# Fitting an antibody to a helix-turn-helix protein

An antibody approaching this helix-turn-helix domain-containing protein from Acetobacteraceae faced a mixed surface. Greasy side chains lay among charged ones and exposed loop backbone, and covering a polar group costs energy unless something replaces the water around it.

The target sequence was: MMLIPTPADIECAAARQGQSIGDVCKRAGVARSTFQRWKSGETSPTISVLTKLVKALGENNETPDPNSEAA

The starting antibody Fv was: VH: QVQLVQSGPEVKKPGASVKVSCKASGYTFTNYDLSWVRQAPGQGLEWLGWIDIGSGETNYAQKFQGRVTMTTDTSTSTASMELRSLRSDDTAVYYCARTLSLKLSSGSGFFLRLSRPWGQGTLVTVSS VL: DIQMTQSPVSLSASVGDRVTITCRASQSVGSQVNWYQQKPGRAPKLLIYYASILKTGGPSRFSGRGSETEFSLTISSLQPEDFATYYCQQTDIIPDTFGQGTKLEIK

Predicted starting complex, target first:
């Protein structure tokens, strides 16, 4: 079984970037309740949910696309 | 706009040292790591190491242990990589790359590490 | 160190072709694989990360798949600007090793 981040890892990554978990979930298109059920231990995340959260963390609003021609 | 601008090309003799600098702008420098990667002419990419800008912690590829030092100056948003005891096979383009690193709480691993943008590259030529 | 073995080493293809490039890790790296595109004289450019996430702004014709030891990059319909060298990179275990690259050339 590969290691995946815990809900705490996701929250810590958000906080380090100055974002609330609510902001990350919104940007990811993941319901806050989906994250909360994972955090409580009621569910495990699908690969789709995990991928969406990782994308939101990886591409926060303070890092403009370096390939943009708009510069 | 996020930019990494590297120092100019260097020509060195075997046995010398070279220091390549990388000046960052457009983002919070201390929130990211910086990776150094090189590419010999006609060859692939080779990772040298990274530095956690906020803490100063470094991790070097074993091949370069003892020959490389990576440092930062946060007051100027500049990182540097020094490679010592140069050999002709150190001839390469050296890149810096801003690296986002998100940690796992279990152990010392990461669940995400990605590098963008990259600097323009610095050609270092080592010849007698 | 984890070895990343790309195949093919080089590939000739025509505009409009579907192309798949593969990357095998010498041990499991989970989903911790990135793909970079590099054109001659230019720095590499991040294209895909976490095995399957297309970087925002990247062309939708690119997709990534895989986990553990087997990974692939697919271009669904080649465009003239896609002729470049492609590198996979694992980021699970330091050093963050790259594959040897796949040069994609116009036929």
């Amino acid at each position: 079984m590969m290691l995946i981040p815990t809900p705490a890892d996701i929250e810590c990554a958000a906080a380090r970037q100055g974002q609330s978990i609510g902001d990350v979930c919104k940007r990811a298109g993941v319901a806050r309740s989906t994250f909360q059920r994972w955090k409580s231990g009621e569910t495990s995340p699908t690969i789709s949910v995990l991928t969406k959260l990782v994308k939101a963390l990886g591409e926060n609003n303070e890092t403009p696309d370096p390939n943009s021609e708009a510069a | 706009q996020v930019q990494l601008v590297q120092s100019g090309p260097e020509v060195k003799k075997p046995g010398a040292s070279v220091k390549v600098s990388c000046k960052a702008s457009g983002y919070t420098f201390t929130n990211y790591d910086l990776s150094w990667v090189r590419q010999a002419p006609g060859q692939g990419l080779e990772w040298l190491g990274w530095i956690d800008i906020g803490s100063g912690e470094t991790n070097y590829a074993q091949k370069f242990q003892g020959r490389v030092t990576m440092t930062t100056d946060t007051s100027t948003s500049t990182a540097s990589m020094e490679l010592r005891s140069l050999r002709s096979d150190d001839t390469a383009v050296y890149y810096c790359a801003r690296t986002l690193s998100l940690k796992l709480s279990s152990g010392s691993g990461f669940f995400l590490r990605l590098s963008r943008p990259w600097g323009q590259g610095t050609l270092v030529t080592v010849s007698s | 160190d984890i070895q990343m073995t790309q195949s093919p080493v080089s590939l000739s293809a025509s505009v409009g072709d579907r192309v798949t490039i593969t990357c095998r890790a010498s041990q499991s790296v989970g989903s911790q694989v990135n793909w970079y595109q590099q054109k001659p004289g230019r720095a590499p450019k991040l294209l895909i990360y976490y095995a399957s996430i297309l970087k925002t702004g990247g062309p939708s014709r690119f997709s990534g798949r895989g986990s553990e030891t087997e990974f692939s990059l697919t271009i669904s319909s080649l465009q003239p600007e896609d002729f470049a060298t492609y590198y996979c990179q694992q980021t699970d275990i330091i050093p963050d090793t790259f594959g040897q690259g796949t040069k994609l050339e116009i036929k």

All structures and binding outcomes here were computational predictions, and none came from an assay. Antibody residues carry a VH or VL label, and unlabelled residues belong to the target. Numbering is sequential along each chain. Each step was built on, and compared with, the current lead.

## Step 1

VH Y32S, VH S105L and VL I53Y came together. VH Tyr32 had grazed Asn60 and Glu62, VH Ser105 had hydrogen-bonded to Asp9, and VL Ile53 had rested against Thr51, Val54 and Lys55.

The trio was expected to reduce affinity and was dropped. The leucine gained packing but lacked serine's side-chain hydrogen bond, while the new tyrosine missed Lys55. Either loss may have mattered.

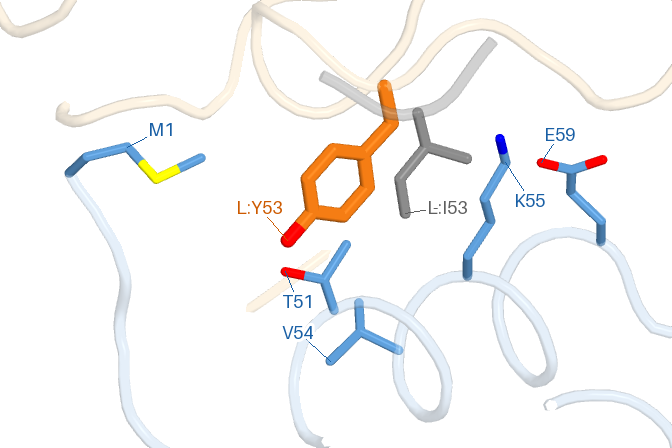
VL I53Y is shown near Thr51, Val54 and Lys55, with the old side chain gray, the new one orange and target residues blue. Throughout, dashed lines are the polar contacts of just the one model drawn; a bond that most other predictions lack is treated as absent in the text.

## Step 2

VH F111N replaced a CDR-H3 ring that touched Pro5, Asp9, Ile10, Val54 and Leu57.

Predicted affinity fell, so phenylalanine stayed. Asparagine found no lasting contact, probably being too small and polar for this largely hydrophobic patch.

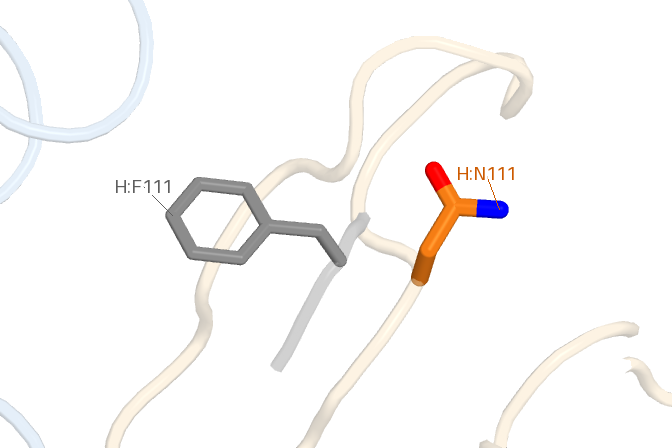
VH F111N is shown with the old binder laid onto the new pose.

## Step 3

Next door, VH F110R changed a residue with no stable target contact.

This mutation was expected to enhance affinity and entered the current lead. Arginine made no stable contact either, but the antibody shifted, bringing VH Ser105 against Ala8 and VH Phe111 against Ala13. The benefit was presumably indirect.

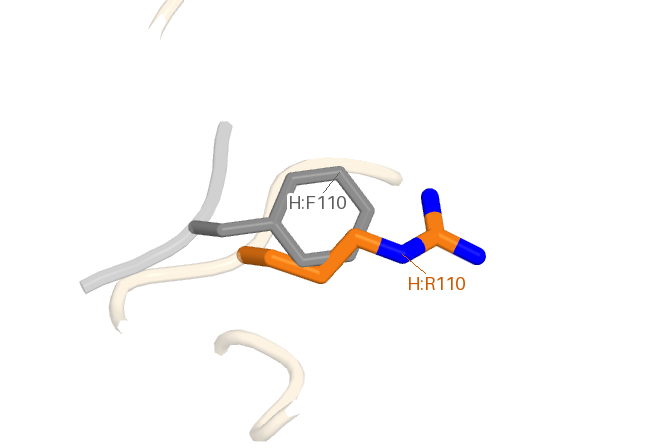
VH F110R is shown with no target residue close enough to draw.

## Step 4

VH N31R, VH K103A and VL G30S were combined. Of the old residues, only VH Lys103 had engaged the target, through packing and a backbone hydrogen bond to Arg16.

Expected affinity rose, and all three were kept. In a shifted pose, VH Arg31 hydrogen-bonded to Arg16 and Gln17, and VL Ser30 to the backbone of Met1 and Leu3. VH Ala103 made little contact, while VH Asp33 and VH Asp52 formed salt bridges with Arg16. Removing lysine may have opened Arg16 to these acids, though no mutation was tested alone.

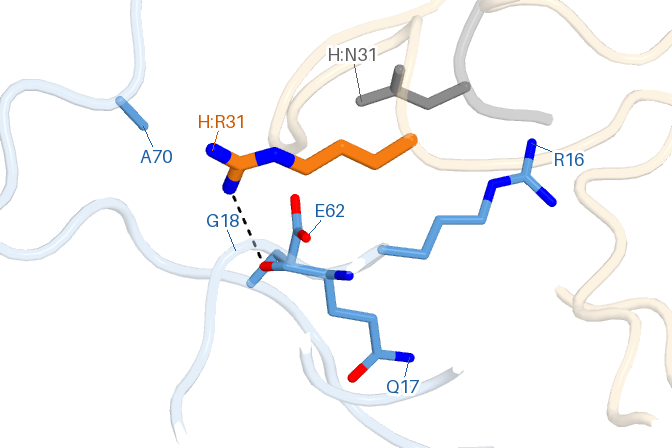
VH N31R is shown with Arg16, Gln17 and Glu62.

## Step 5

VH I53P and VH G54R altered CDR-H2, alongside VL S31N. VH Ile53 had brushed Arg16, VH Gly54 had lacked a partner, and VL Ser31 had skimmed Met2.

The set was expected to reduce affinity and was discarded. VL Asn31 settled against Met2, but the proline made no contact and VH Arg54 lay near Arg16, suggesting charge repulsion.

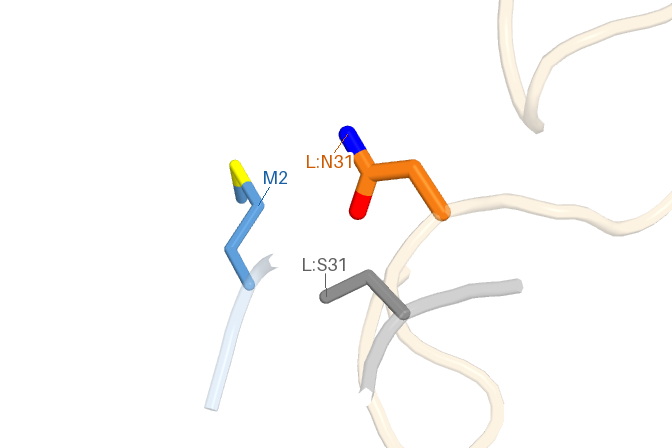
VL S31N is shown beside Met2.

## Step 6

VH Y27N exchanged a CDR-H1 tyrosine that lightly touched Glu62.

With affinity predicted to drop, tyrosine remained. Asparagine held no target contact, and nearby backbone hydrogen bonds to Arg16 disappeared. The ring may have supported the loop's shape.

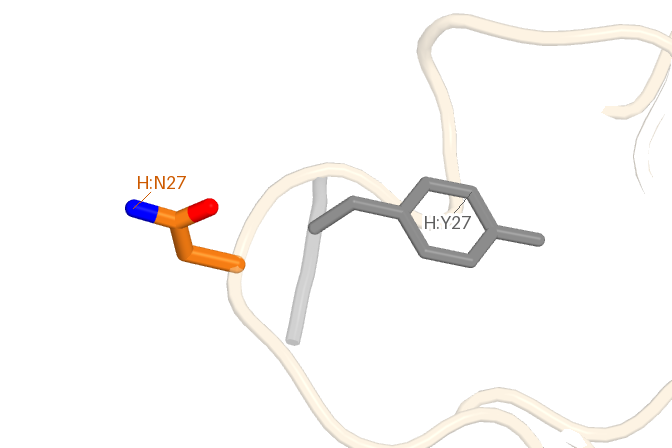
VH Y27N is shown with the old binder overlaid on the new pose.

## Step 7

VH T30S removed a methyl group from a residue that just reached Arg16.

Expected affinity was essentially unchanged, and the current lead stood. Serine lost that marginal contact, which apparently contributed little.

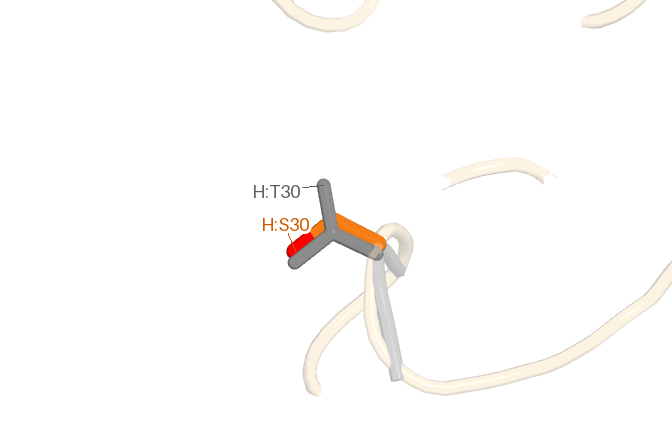
VH T30S is shown in close-up.

## Step 8

VL Y50I replaced a CDR-L2 tyrosine that lay against Met2 and Val54 and hydrogen-bonded to the Leu3 backbone.

The swap was expected to reduce affinity and was not kept. Isoleucine only grazed Val54, and the Arg16 salt bridges vanished too. Tyrosine's reach and hydroxyl probably suited this meeting of greasy side chains and exposed backbone.

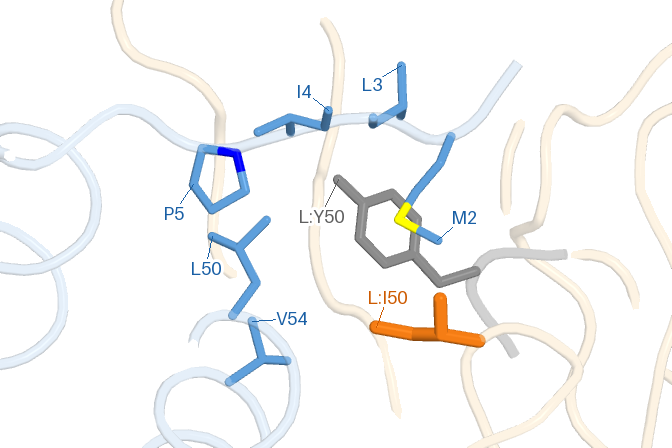
VL Y50I is shown with Met2, Leu3 and Val54.

## Step 9

VH L114R put a charge where leucine had covered Gly58.

Modelled affinity fell sharply, so leucine stayed. Arginine hydrogen-bonded to the Val54 backbone, but the Gly58 packing went, as did bonds from VH Ser105 to Ile4 and VH Ser106 to Thr6. The shallow helix surface at glycine likely preferred a nonpolar cover.

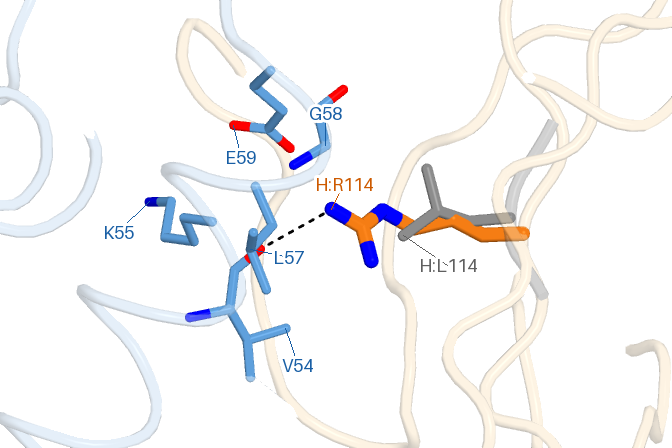
VH L114R is shown with Val54 and Gly58.

## Step 10

VH L104Y enlarged a residue nestled against Leu3, Ile4 and Pro5.

The mutation was expected to leave affinity about the same and was passed over. Tyrosine touched Leu3 and Asp9, and as the pose moved, VH Leu102 gained packing while VH Arg31 lost contacts. These changes may have cancelled out.

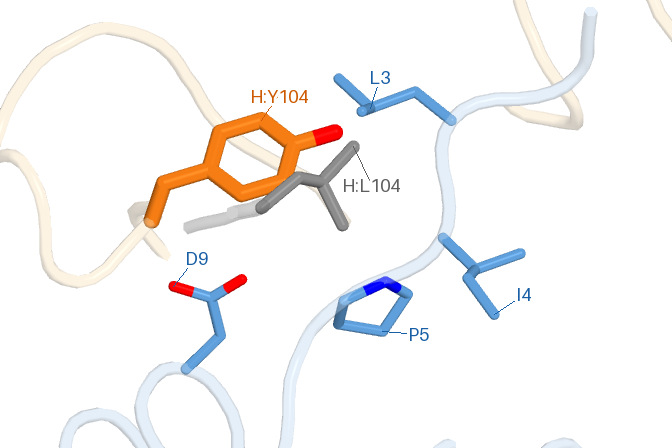
VH L104Y is shown with Leu3, Ile4, Pro5 and Asp9.

## Step 11

VH L104A, VH L114S and VL Y50W revisited familiar positions. The leucines had covered Leu3 through Pro5 and Gly58, respectively, and the tyrosine had engaged Met2, Leu3 and Val54.

Together they were expected to reduce affinity, and none was retained. Tryptophan reached Pro5, Leu50 and Val54 but lacked the Leu3 hydrogen bond. Alanine and serine gave up most of the leucines' packing, plausibly more than the larger ring could repay.

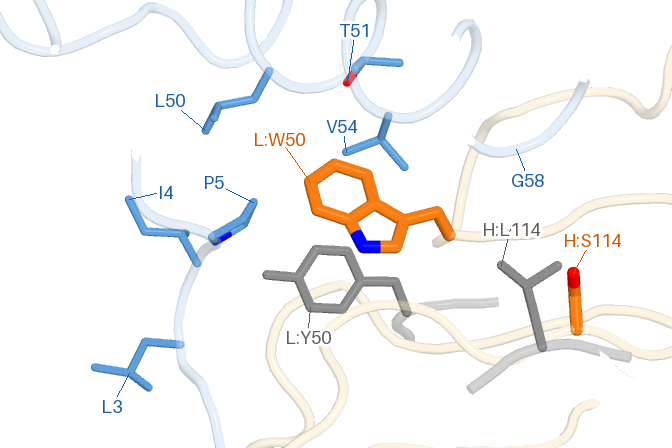
VL Y50W and VH L114S are shown with Pro5, Leu50, Val54 and Gly58.

## Step 12

VH I53D, VH S105K and VH R110M arrived together. VH Ile53 had brushed Arg16, the VH Ser105 backbone had bonded to Ile4 and Asp9, and VH Arg110 had by now settled against Leu3.

A large predicted reduction in affinity ruled them out. Lysine merely skimmed Asp9, and the other replacements held no contact. A loosened grip on the target's N-terminal stretch was one possible cause.

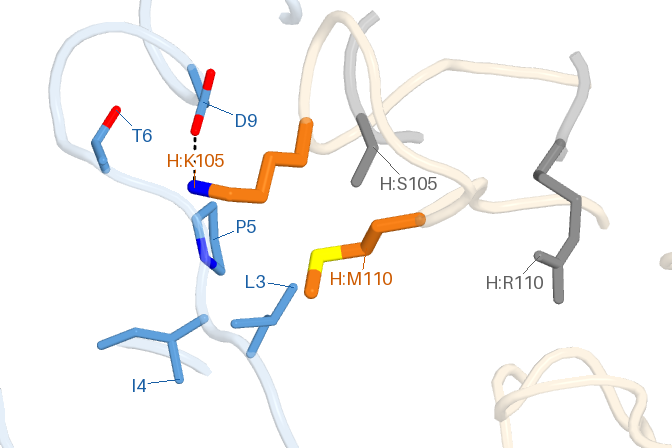
VH S105K and VH R110M are shown near Leu3, Ile4 and Asp9, with the old binder overlaid on the new pose.

## Step 13

VH L112S changed a leucine in only glancing contact with Val54.

It was expected to reduce affinity greatly and was set aside. Serine had no partner, and backbone bonds to Arg16 were lost. Those bonds had also gone in step 10 without a net penalty, so the contacts did not explain so large an effect.

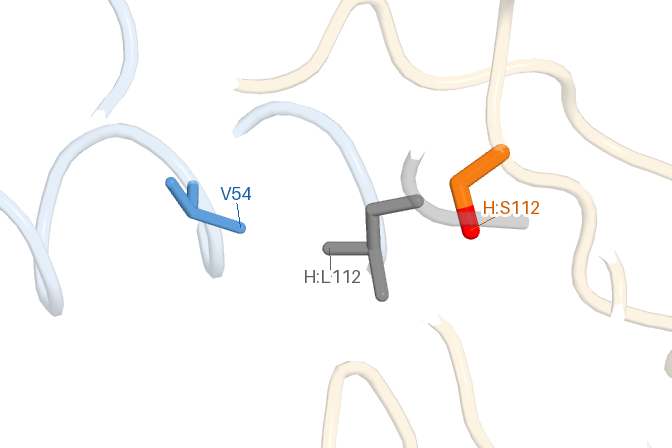
VH L112S is shown beside Val54.

## Step 14

This step combined VH T28I, VH S105D and VL S31T. VH Thr28 had hydrogen-bonded to Glu62 and VH Ser105 to Ile4 and Asp9, while VL Ser31 had grazed Met2.

Expected affinity dropped steeply, leaving the current lead in place. Although VL Thr31 leaned on Met2, isoleucine lost the Glu62 bonds, and aspartate lost Ile4 and sat near Asp9. Missing hydrogen bonds and repulsion between acids could both have contributed.

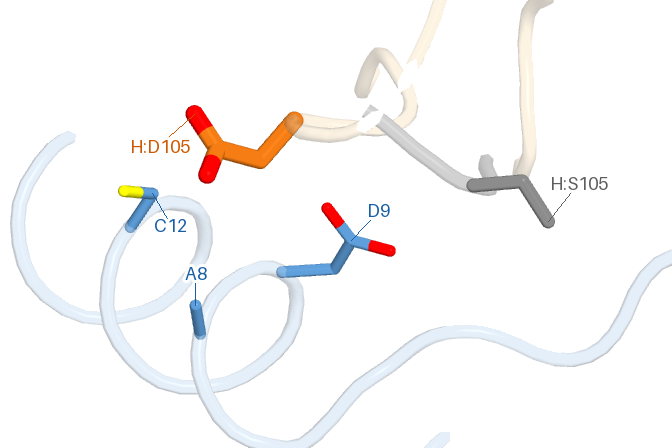
VH S105D is shown near Ala8, Asp9 and Cys12, with the old binder laid onto the new pose.

## Step 15

VH L100F introduced a ring where leucine had touched Leu57.

The mutation was expected to enhance affinity and was adopted. Phenylalanine kept Leu57 and added Ala13 and Gly58, probably because its broad face covered the space left by these small residues.

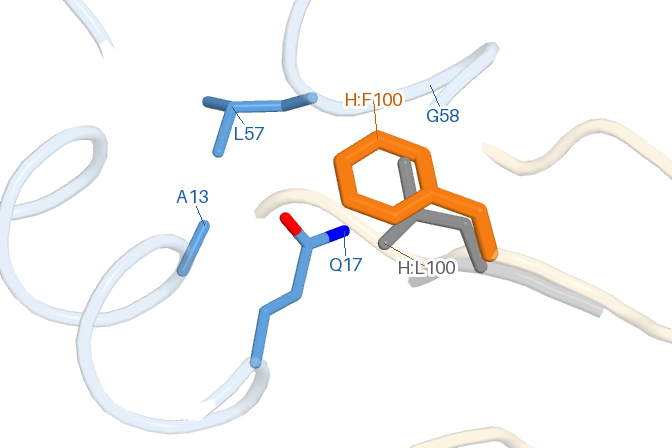
VH L100F is shown with Ala13, Gln17, Leu57 and Gly58.

## The final design

The best design carried VH N31R, VH L100F, VH K103A, VH F110R and VL G30S, and its predicted affinity was far above the starting antibody's.

Its sequence was: VH: QVQLVQSGPEVKKPGASVKVSCKASGYTFTRYDLSWVRQAPGQGLEWLGWIDIGSGETNYAQKFQGRVTMTTDTSTSTASMELRSLRSDDTAVYYCARTFSLALSSGSGRFLRLSRPWGQGTLVTVSS VL: DIQMTQSPVSLSASVGDRVTITCRASQSVSSQVNWYQQKPGRAPKLLIYYASILKTGGPSRFSGRGSETEFSLTISSLQPEDFATYYCQQTDIIPDTFGQGTKLEIK

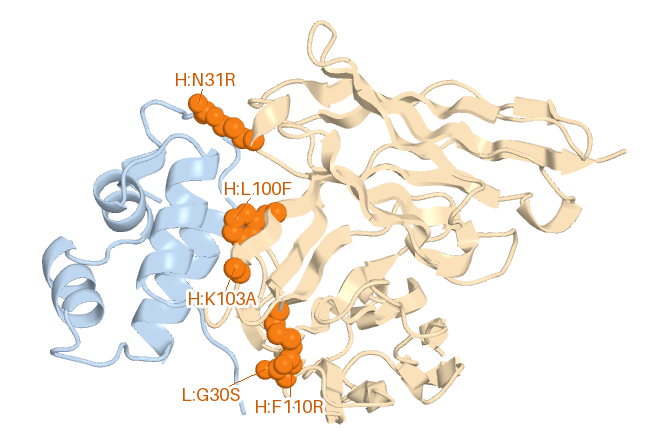
The final complex is shown with the target pale blue, the binder pale orange and the changed side chains as orange spheres.

## What this target wanted

The predictions favored nonpolar cover for the helices: an aromatic ring at VH 100, leucine at VH 114 over Gly58, and VL Ile53 against Val54. Near Leu3, VH 104 accepted leucine or tyrosine, while VL 50 did best with tyrosine, which offered both packing and a hydrogen bond.

Around that core, the favored design placed small hydroxyl-bearing residues at VH 105, VH 106 and VL 30 along the N-terminal stretch. VH Asp52 paired with Arg16, VH Thr28 and VH Arg31 with Glu62, and VL Tyr49 and VL Thr56 with Glu59.

The predictions disfavored polar replacements for VH Tyr27, VH Leu112, VH Leu114 and, in the starting pose, VH Phe111, even where direct contact was slight. Like charges beside Arg16 or Asp9 also looked worth avoiding, although that evidence came only from combined mutations.